# An antibody Fv against a plasmid stabilization protein

The starting design was an antibody Fv modelled across the helices, strands and loops of a plasmid stabilization protein from Pseudomonadota.

Target sequence: MSAVHWTDEALACLEELHAHIGSVDPAAAARMIERLLARTRQLPDHPLSGRTVPDYRRADLRELLERPYRIIYRVSPGQIEIITIKHYRQRLPHQPEALARSTDAN

Starting design: VH: EVQLVQSGAEVKKPGESLKISCKGSGYTFTDYYIGWVRQMPGKGLEWMGDINPQSSSTYYSEKFKVQVTISADKSISTAYLQWSSLKASDTAMYYCARYLVDSDEENDYWGQGTLVTVSS VL: DIVMTQTPLSLSVTPGQPASISCRSSQSLEGFLGYNDLHWYLQKPGQSPQLLIYEVSERAEGVPDRFSGSGSGTDFTLKISRVEAEDVGVYYCMQDLFPYLTFGQGTKVEIK

Backbone model:
Amino acid sequence: MSAVHWTDEALACLEELHAHIGSVDPAAAARMIERLLARTRQLPDHPLSGRTVPDYRRADLRELLERPYRIIYRVSPGQIEIITIKHYRQRLPHQPEALARSTDAN
Amino acid sequence: EVQLVQSGAEVKKPGESLKISCKGSGYTFTDYYIGWVRQMPGKGLEWMGDINPQSSSTYYSEKFKVQVTISADKSISTAYLQWSSLKASDTAMYYCARYLVDSDEENDYWGQGTLVTVSS
Amino acid sequence: DIVMTQTPLSLSVTPGQPASISCRSSQSLEGFLGYNDLHWYLQKPGQSPQLLIYEVSERAEGVPDRFSGSGSGTDFTLKISRVEAEDVGVYYCMQDLFPYLTFGQGTKVEIK
């Protein structure tokens, strides 16, 4: 069973998504956030259940699809890191290191 | 090559059940949503709903959510659209589609359509 | 529900001339990163719909550069700089920002 950690970027994505949809439909916002969280609950027991992110061809970079979003995560021994949440039609950065700009502060 | 192949045309009577299919090939079926779109004769496109074949999670248009069931059998790479009781107003062309999900693909893919005719 | 309104509903164009199709949404399509989830489809006579433009302005694979898209928020435009016979069909805008998808009513483009 792998531990799941959310980057600051991924948490910020959830909060921004909630605020944006919630400005129009608060109930839809809450439902979308719950669906995204629920989608990741399979990962501790099945860390490789997401497909590899096609954009990068890296076995440790994977995604779960929860329309209209992609939940991009990294797998390492005993650990899962939710890196970011992207819309399924967004362009991903050319370099995977740019997926999460965890600033911690600042 | 990515292909979505739908089952053949159907002629049915009101009250009958129907299940039409959409088989995906040329890609990993469970990696992509499959959506269903209705086009009534001479009319525009209407999104009915979609499914994530990996999780079986479905989303329905409010208009269609009590009228149809969307399902998938990932062991044979096939999505389904099903009615328990057809109405004459269900006469239409039905398309399945695989949505674009990353920037490198730059396209989506559509089945050829299944014509459903419901008449007494 | 999001209503997508296209104008005109029908367009008759002399070959080689430009065409412009407008799409208006009942609510802003701007996403939380400034993204606009607005796409254009073409359905040629007797064919399945095909993706033409995604994310407002990005051409799908194989789409000629005479097609261009623009706009933001609630107002979007598809332009064809020089209409050709193969461009005949019905053009639809579509939004997928919210947890459901909505098409416009379509614009039929014909050659006169």
């Amino acid at each position: 069973m792998s531990a799941v950690h959310w980057t600051d970027e991924a948490l910020a994505c959830l909060e921004e998504l909630h605020a944006h949809i919630g400005s129009v439909d608060p109930a839809a916002a809450a439902r979308m956030i719950e669906r995204l969280l629920a989608r990741t609950r399979q990962l501790p027991d099945h860390p490789l259940s997401g497909r590899t992110v096609p954009d990068y061809r890296r076995a440790d970079l994977r995604e779960l699809l929860e329309r209209p979003y992609r939940i991009i995560y990294r797998v390492s021994p005993g650990q899962i890191e939710i890196i970011t949440i992207k819309h399924y039609r967004q362009r991903l950065p050319h370099q995977p290191e740019a997926l999460a700009r965890s600033t911690d502060a600042n | 090559e990515v292909q979505l192949v739908q089952s053949g045309a159907e002629v049915k009577k009101p009250g009958e059940s129907l299940k039409i299919s959409c088989k995906g090939s040329g890609y990993t079926f469970t990696d992509y949503y499959i959506g269903w779109v209705r086009q009534m004769p001479g009319k525009g496109l209407e999104w009915m709903g979609d499914i994530n074949p990996q999780s079986s999670s479905t989303y329905y248009s409010e208009k269609f959510k009590v009228q149809v069931t969307i399902s998938a059998d990932k062991s044979i790479s096939t999505a389904y659209l099903q009615w328990s009781s057809l109405k004459a107003s269900d006469t239409a062309m039905y398309y399945c589609a695989r949505y674009l999900v990353d920037s490198d693909e730059e396209n989506d893919y559509w089945g050829q359509g299944t014509l459903v005719t419901v008449s007494s | 529900d999001i209503v997508m309104t296209q104008t005109p509903l029908s367009l008759s164009v002399t070959p080689g001339q430009p065409a412009s199709i407008s799409c208006r949404s009942s609510q802003s399509l701007e996403g939380f990163l400034g993204y606009n989830d607005l796409h254009w489809y073409l359905q040629k006579p007797g064919q399945s719909p095909q993706l033409l433009i995604y994310e407002v302005s990005e051409r799908a694979e194989g789409v000629p550069d005479r097609f261009s898209g623009s706009g933001s928020g609630t107002d979007f435009t598809l332009k064809i700089s020089r209409v050709e016979a193969e461009d005949v069909g019905v053009y639809y805008c579509m939004q997928d920002l919210f947890p459901y998808l909505t098409f416009g009513q379509g614009t039929k483009v014909e050659i006169k």

The prefixes H: and L: mark the binder's heavy and light chains, unprefixed residues belong to the target, and numbering is sequential along each chain. The heavy chain paired H:Asp50 with Arg67 and H:Asp102 with Arg51, while H:Asp102 and H:Asp104 lay near Asp55. The light chain rested L:Phe32 against Glu16, Leu17 and His20, and paired L:Asp96 with Arg89.

All structures and binding effects described here were computed, not measured. Each trial was compared with the working design, the best up to that point.

## 1. H:Val101 to Glu

On this prediction, H:Val101 to Glu would make binding much stronger. In CDR-H3, valine had touched Tyr88 and hydrogen-bonded through its backbone to Arg70. Glutamate lay against Leu65 and Arg67 in a shifted pose, which also brought L:Phe32 onto Tyr69. An acid plausibly suited this arginine-rich surface, although it formed no salt bridge. The swap was carried forward.

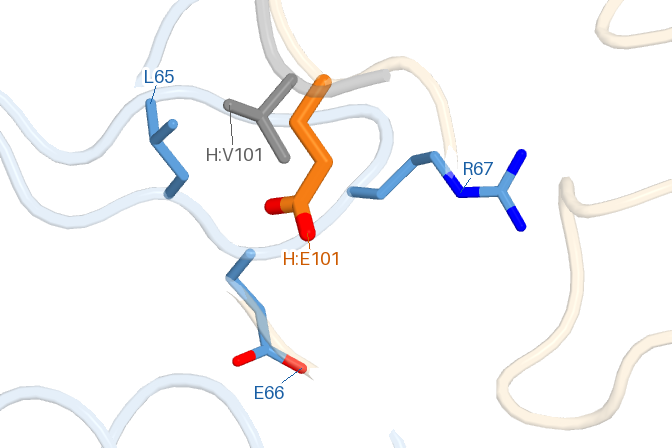
H:Val101 to Glu near Leu65 and Arg67, with the old binder laid onto the new pose (old side chain gray, new orange, target residues blue). Throughout, dashed lines are the polar contacts of just the one model drawn; the text counts only contacts that most of the models share.

## 2. L:Leu97 to Tyr and L:Pro99 to Val

L:Leu97 to Tyr with L:Pro99 to Val sent predicted binding sharply downward. In CDR-L3, tyrosine traded packing on Ile21 for a hydrogen bond to His20. Valine kept proline's contact with Met32, but lost Ala28, Arg31 and a backbone hydrogen bond to Arg35. Neither swap could be blamed alone, and the pair was discarded.

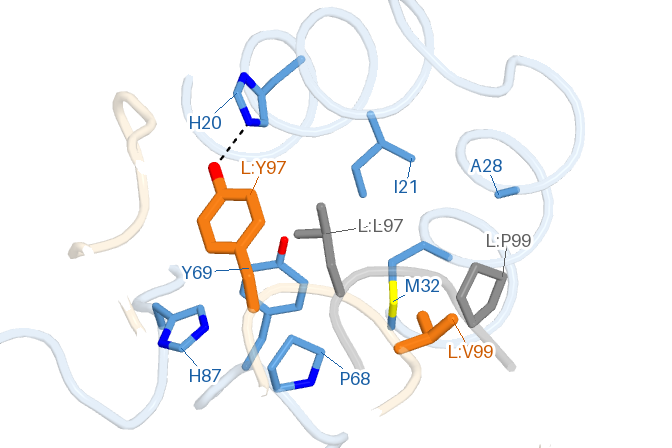
L:Leu97 to Tyr and L:Pro99 to Val, with His20, Ile21, Ala28 and Met32.

## 3. L:Gly34 to Tyr

For the L:Gly34 to Tyr variant, computed affinity declined steeply. This CDR-L1 glycine had made no consistent target contact, yet the variant could not be placed reliably. The loop may have needed glycine's small size or backbone freedom, and glycine stayed.

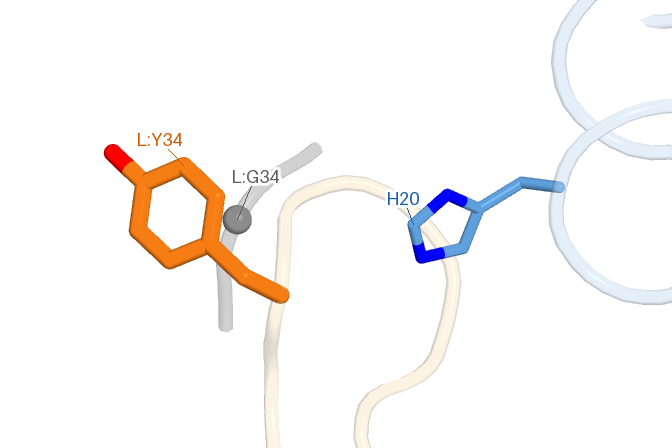
L:Gly34 to Tyr, shown with His20.

## 4. H:Tyr59 to Asp and L:Pro99 to Ser

With H:Tyr59 to Asp and L:Pro99 to Ser introduced, predicted affinity held roughly steady. In CDR-H2, aspartate formed salt bridges with Arg31 and Arg35, where tyrosine had packed. Serine added a hydrogen bond to Arg31 but gave up Ala28 and Met32, and heavy-chain contacts with Arg39 and Gln42 lapsed. Gains and losses may have cancelled, and neither swap was kept.

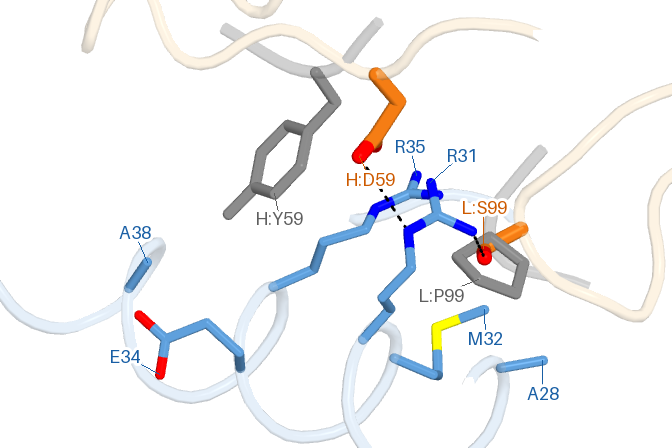
H:Tyr59 to Asp and L:Pro99 to Ser, with Arg31, Met32 and Arg35.

## 5. H:Asp102 to Arg

H:Asp102 to Arg was a large predicted regression from the working design. Aspartate had formed a salt bridge with Arg51. Arginine touched Arg51 and Pro54, but set like charges side by side. Turning attraction into repulsion probably explained the loss, and aspartate was retained.

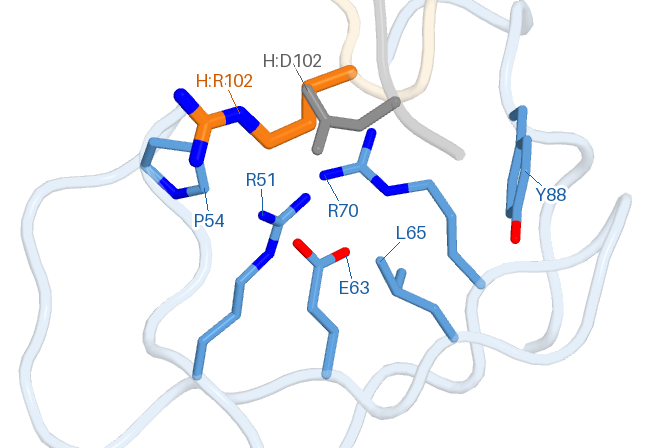
H:Asp102 to Arg near Arg51 and Pro54.

## 6. H:Glu101 to Ile

As modelled, H:Glu101 to Ile would make binding much weaker. Isoleucine kept Leu65 but exchanged Arg67 for Tyr88, valine's former neighbour, and the pose shifted. Both branched hydrophobic residues had now fared poorly against glutamate, suggesting that its charge or shape helped set the binder's orientation. Glutamate stayed.

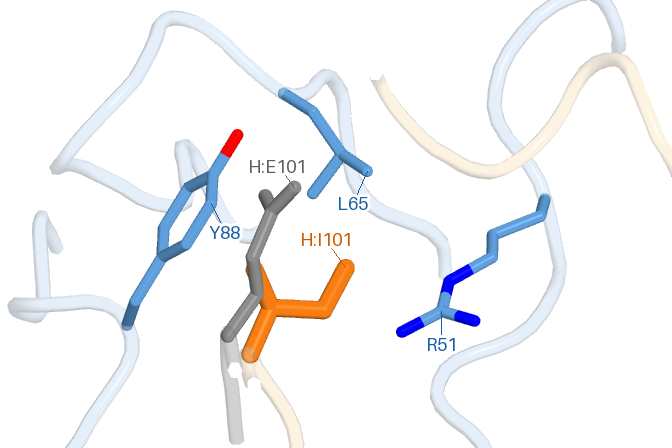
H:Glu101 to Ile near Leu65 and Tyr88, with the old binder laid onto the new pose.

## 7. H:Asp104 to Tyr and L:Pro99 to Val

H:Asp104 to Tyr with L:Pro99 to Val sent predicted binding sharply upward. In CDR-H3, aspartate had faced the like charge of Asp55. Tyrosine instead lay against Pro54, Asp55 and Arg70, hydrogen-bonding to both charged residues. Valine touched Arg31, Met32 and Arg35, without proline's Ala28 contact or backbone bond. Relieved repulsion and added packing were plausible causes, though the swaps' contributions were not separated. Both entered the working design.

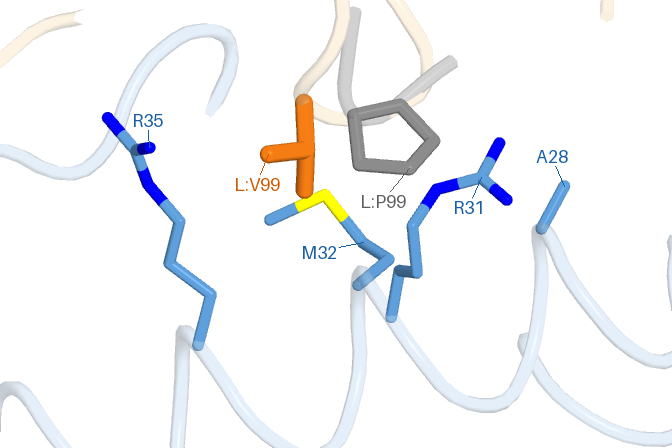
L:Pro99 to Val, with Ala28, Arg31, Met32 and Arg35.

## 8. H:Tyr99 to Trp and L:Phe32 to Ile

For the variant combining H:Tyr99 to Trp and L:Phe32 to Ile, modelled affinity declined greatly. Tryptophan in CDR-H3 rested on Arg67, as tyrosine had. Isoleucine in CDR-L1 kept Glu16, Leu17 and His20 but no longer reached Cys13 or Tyr69, and the H:Asp50 salt bridge to Arg35 disappeared. Either lost reach or added bulk could have been responsible, and both swaps were dropped.

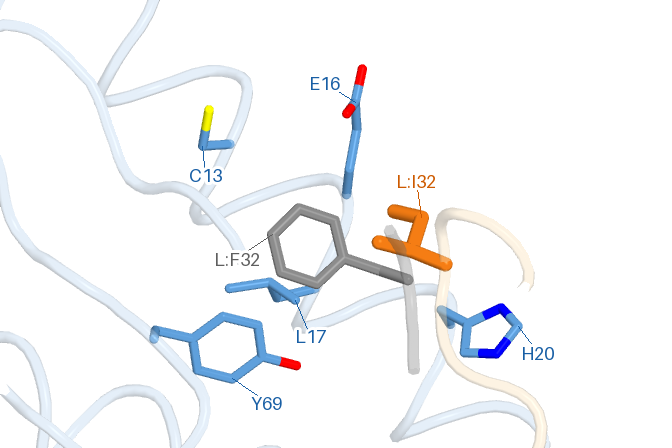
L:Phe32 to Ile, with Cys13, Glu16, Leu17, His20 and Tyr69.

## 9. H:Asp102 to Ile and L:Tyr35 to Lys

With H:Asp102 to Ile and L:Tyr35 to Lys introduced, expected affinity fell heavily. The pose shifted, leaving isoleucine against Arg89 and Arg91 in place of the Arg51 salt bridge. In CDR-L1, tyrosine had covered His87, Arg89 and Gln90, whereas lysine found no lasting partner. Both swaps made the binder more positive, probably a poor match for this basic surface. Neither was kept.

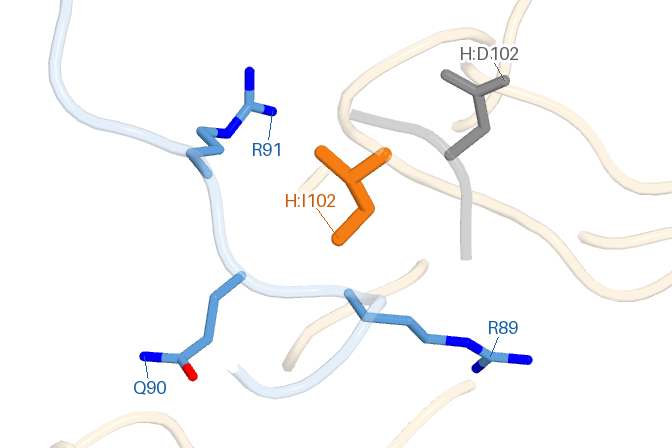
H:Asp102 to Ile near Arg89 and Arg91, with the old binder laid onto the new pose.

## 10. H:Tyr104 to Lys and L:Leu33 to Gln

H:Tyr104 to Lys with L:Leu33 to Gln was a predicted regression from the working design. Lysine touched only Pro54, losing tyrosine's hydrogen bonds and forming no salt bridge with Asp55. In CDR-L1, glutamine gave up packing on Tyr69 and His87 for hydrogen bonds to the backbone of Ile85 and His87. The new polar contacts apparently did not repay the combined losses, and the pair was set aside.

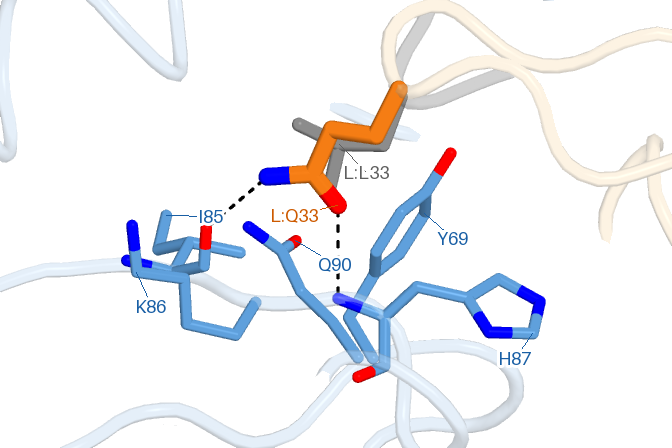
L:Leu33 to Gln, with Tyr69, Ile85, Lys86 and His87.

## 11. L:Asp96 to Glu

On this prediction, L:Asp96 to Glu would make binding weaker. This CDR-L3 position kept its salt bridge to Arg67 but stopped packing against it, and hydrogen bonds elsewhere to Arg51, Gln42 and Asp25 lapsed. With charge unchanged, the extra methylene presumably disturbed the fit. Aspartate remained.

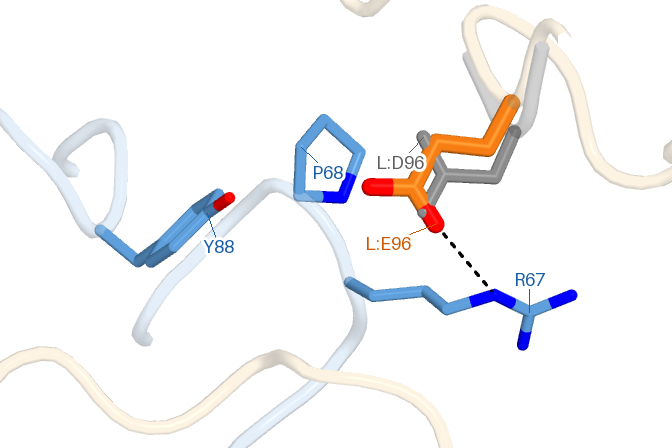
L:Asp96 to Glu, with Arg67, Pro68 and Tyr88.

## 12. H:Asp31 to His and L:Asp37 to Ser

H:Asp31 to His with L:Asp37 to Ser moved computed binding far downward. In CDR-H1, histidine leaned on Arg51, and the backbone hydrogen bond to Arg39 was lost. In CDR-L1, serine, perhaps too short, kept neither aspartate's Pro68 contact nor its hydrogen bond to His87. Either loss might have mattered, and both aspartates stayed.

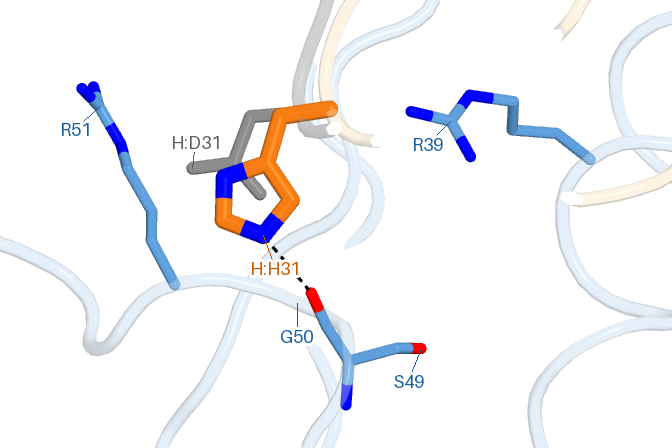
H:Asp31 to His, with Arg39 and Arg51.

## 13. H:Leu100 to Pro and L:Val99 to Pro

For the variant carrying H:Leu100 to Pro and L:Val99 to Pro, predicted affinity declined sharply. H:Pro100 still touched Tyr88, but L:Pro99 reached only Ala28 instead of Arg31, Met32 and Arg35. Proline had occupied that light-chain position in earlier working designs, so a newly constrained CDR-H3 backbone may also have contributed. Neither swap was adopted.

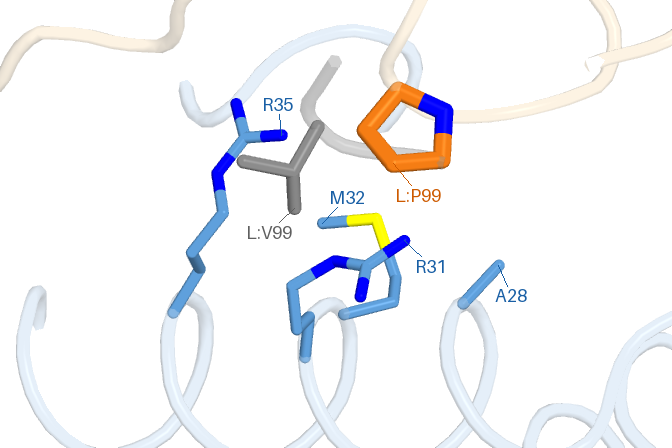
L:Val99 to Pro, with Ala28, Arg31, Met32 and Arg35.

## 14. L:Asp37 to Ala and L:Tyr100 to Pro

With L:Asp37 to Ala and L:Tyr100 to Pro introduced, modelled affinity fell steeply. Aspartate had contacted Pro68 and His87, and the CDR-L3 tyrosine had rested on Arg31. Alanine's side chain cannot hydrogen-bond and proline restricts a loop, but no dependable pose emerged to show either effect. The working design was unchanged.

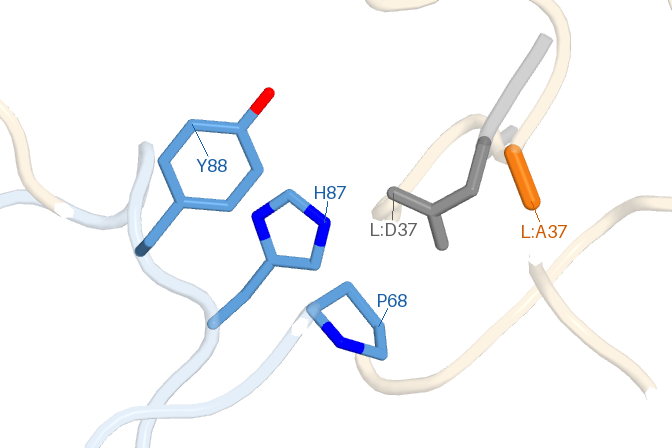
L:Asp37 to Ala near Pro68 and His87, with the variant laid onto the earlier design's pose.

## 15. L:Gly34 to Tyr

L:Gly34 to Tyr, now in the updated working design, was a large predicted regression. Neither residue made a steady target contact, but distant hydrogen bonds from H:Asn52 to Arg39 and Gln42 vanished. Local contacts did not explain the result, which again suggested an effect on loop shape. Glycine was retained.

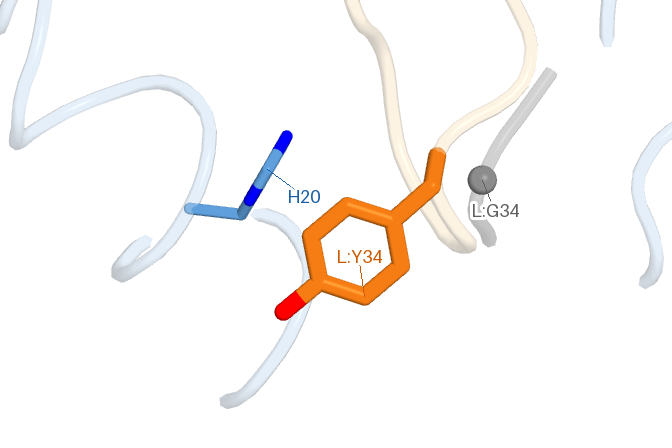
L:Gly34 to Tyr, drawn alongside His20.

## 16. L:Tyr35 to Ile and L:Leu97 to Tyr

As computed, L:Tyr35 to Ile with L:Leu97 to Tyr would make binding much weaker. L:Tyr35 had lain across His87, Arg89 and Gln90, while L:Leu97 had only grazed Met32, Pro68 and Tyr69. The variant's placement was too uncertain for its contacts to explain the loss, and both swaps were discarded.

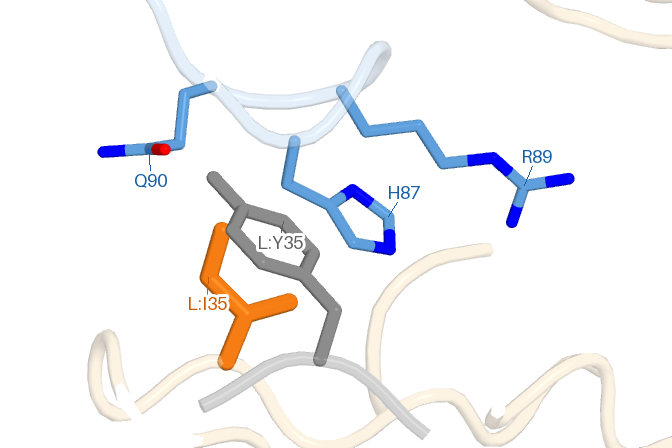
L:Tyr35 to Ile near His87, Arg89 and Gln90, with the variant laid onto the earlier design's pose.

## The final design and what the target wants

The best design came from trial 7 and carried H:Val101 to Glu, H:Asp104 to Tyr and L:Pro99 to Val. It was predicted to bind far better than the start, through a confidently modelled interface.

Final design: VH: EVQLVQSGAEVKKPGESLKISCKGSGYTFTDYYIGWVRQMPGKGLEWMGDINPQSSSTYYSEKFKVQVTISADKSISTAYLQWSSLKASDTAMYYCARYLEDSYEENDYWGQGTLVTVSS VL: DIVMTQTPLSLSVTPGQPASISCRSSQSLEGFLGYNDLHWYLQKPGQSPQLLIYEVSERAEGVPDRFSGSGSGTDFTLKISRVEAEDVGVYYCMQDLFVYLTFGQGTKVEIK

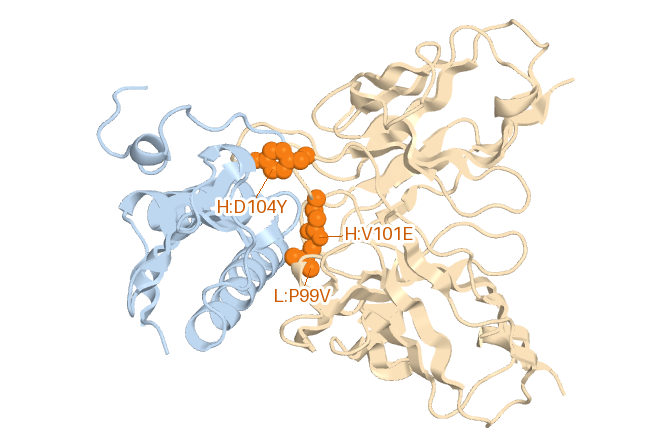
The whole final complex, with the target pale blue, the binder pale orange and side chains that differ from the start as orange spheres.

The predictions favored acids facing the target's arginines: H:Asp102 at Arg51, H:Asp50 at Arg35 and Arg67, and H:Glu101 and the shorter L:Asp96 beside Arg67. Single swaps supported each of these except H:Asp50, which was never varied.

They also favored designs with aromatic side chains spanning broad patches: H:Tyr104 over Pro54, Asp55 and Arg70, L:Phe32 between the His20 helix and Tyr69, and L:Tyr35 over His87, Arg89 and Gln90. Hydrophobic L:Leu33 and L:Val99 added packing, and L:Asp37 hydrogen-bonded to His87. These preferences rested on paired swaps and were less certain individually.

The predictions argued against a positive charge facing Arg51, a branched hydrophobic residue in place of H:Glu101, a longer acid in place of L:Asp96, and a bulky replacement for L:Gly34, even though that glycine had no steady contact with the target.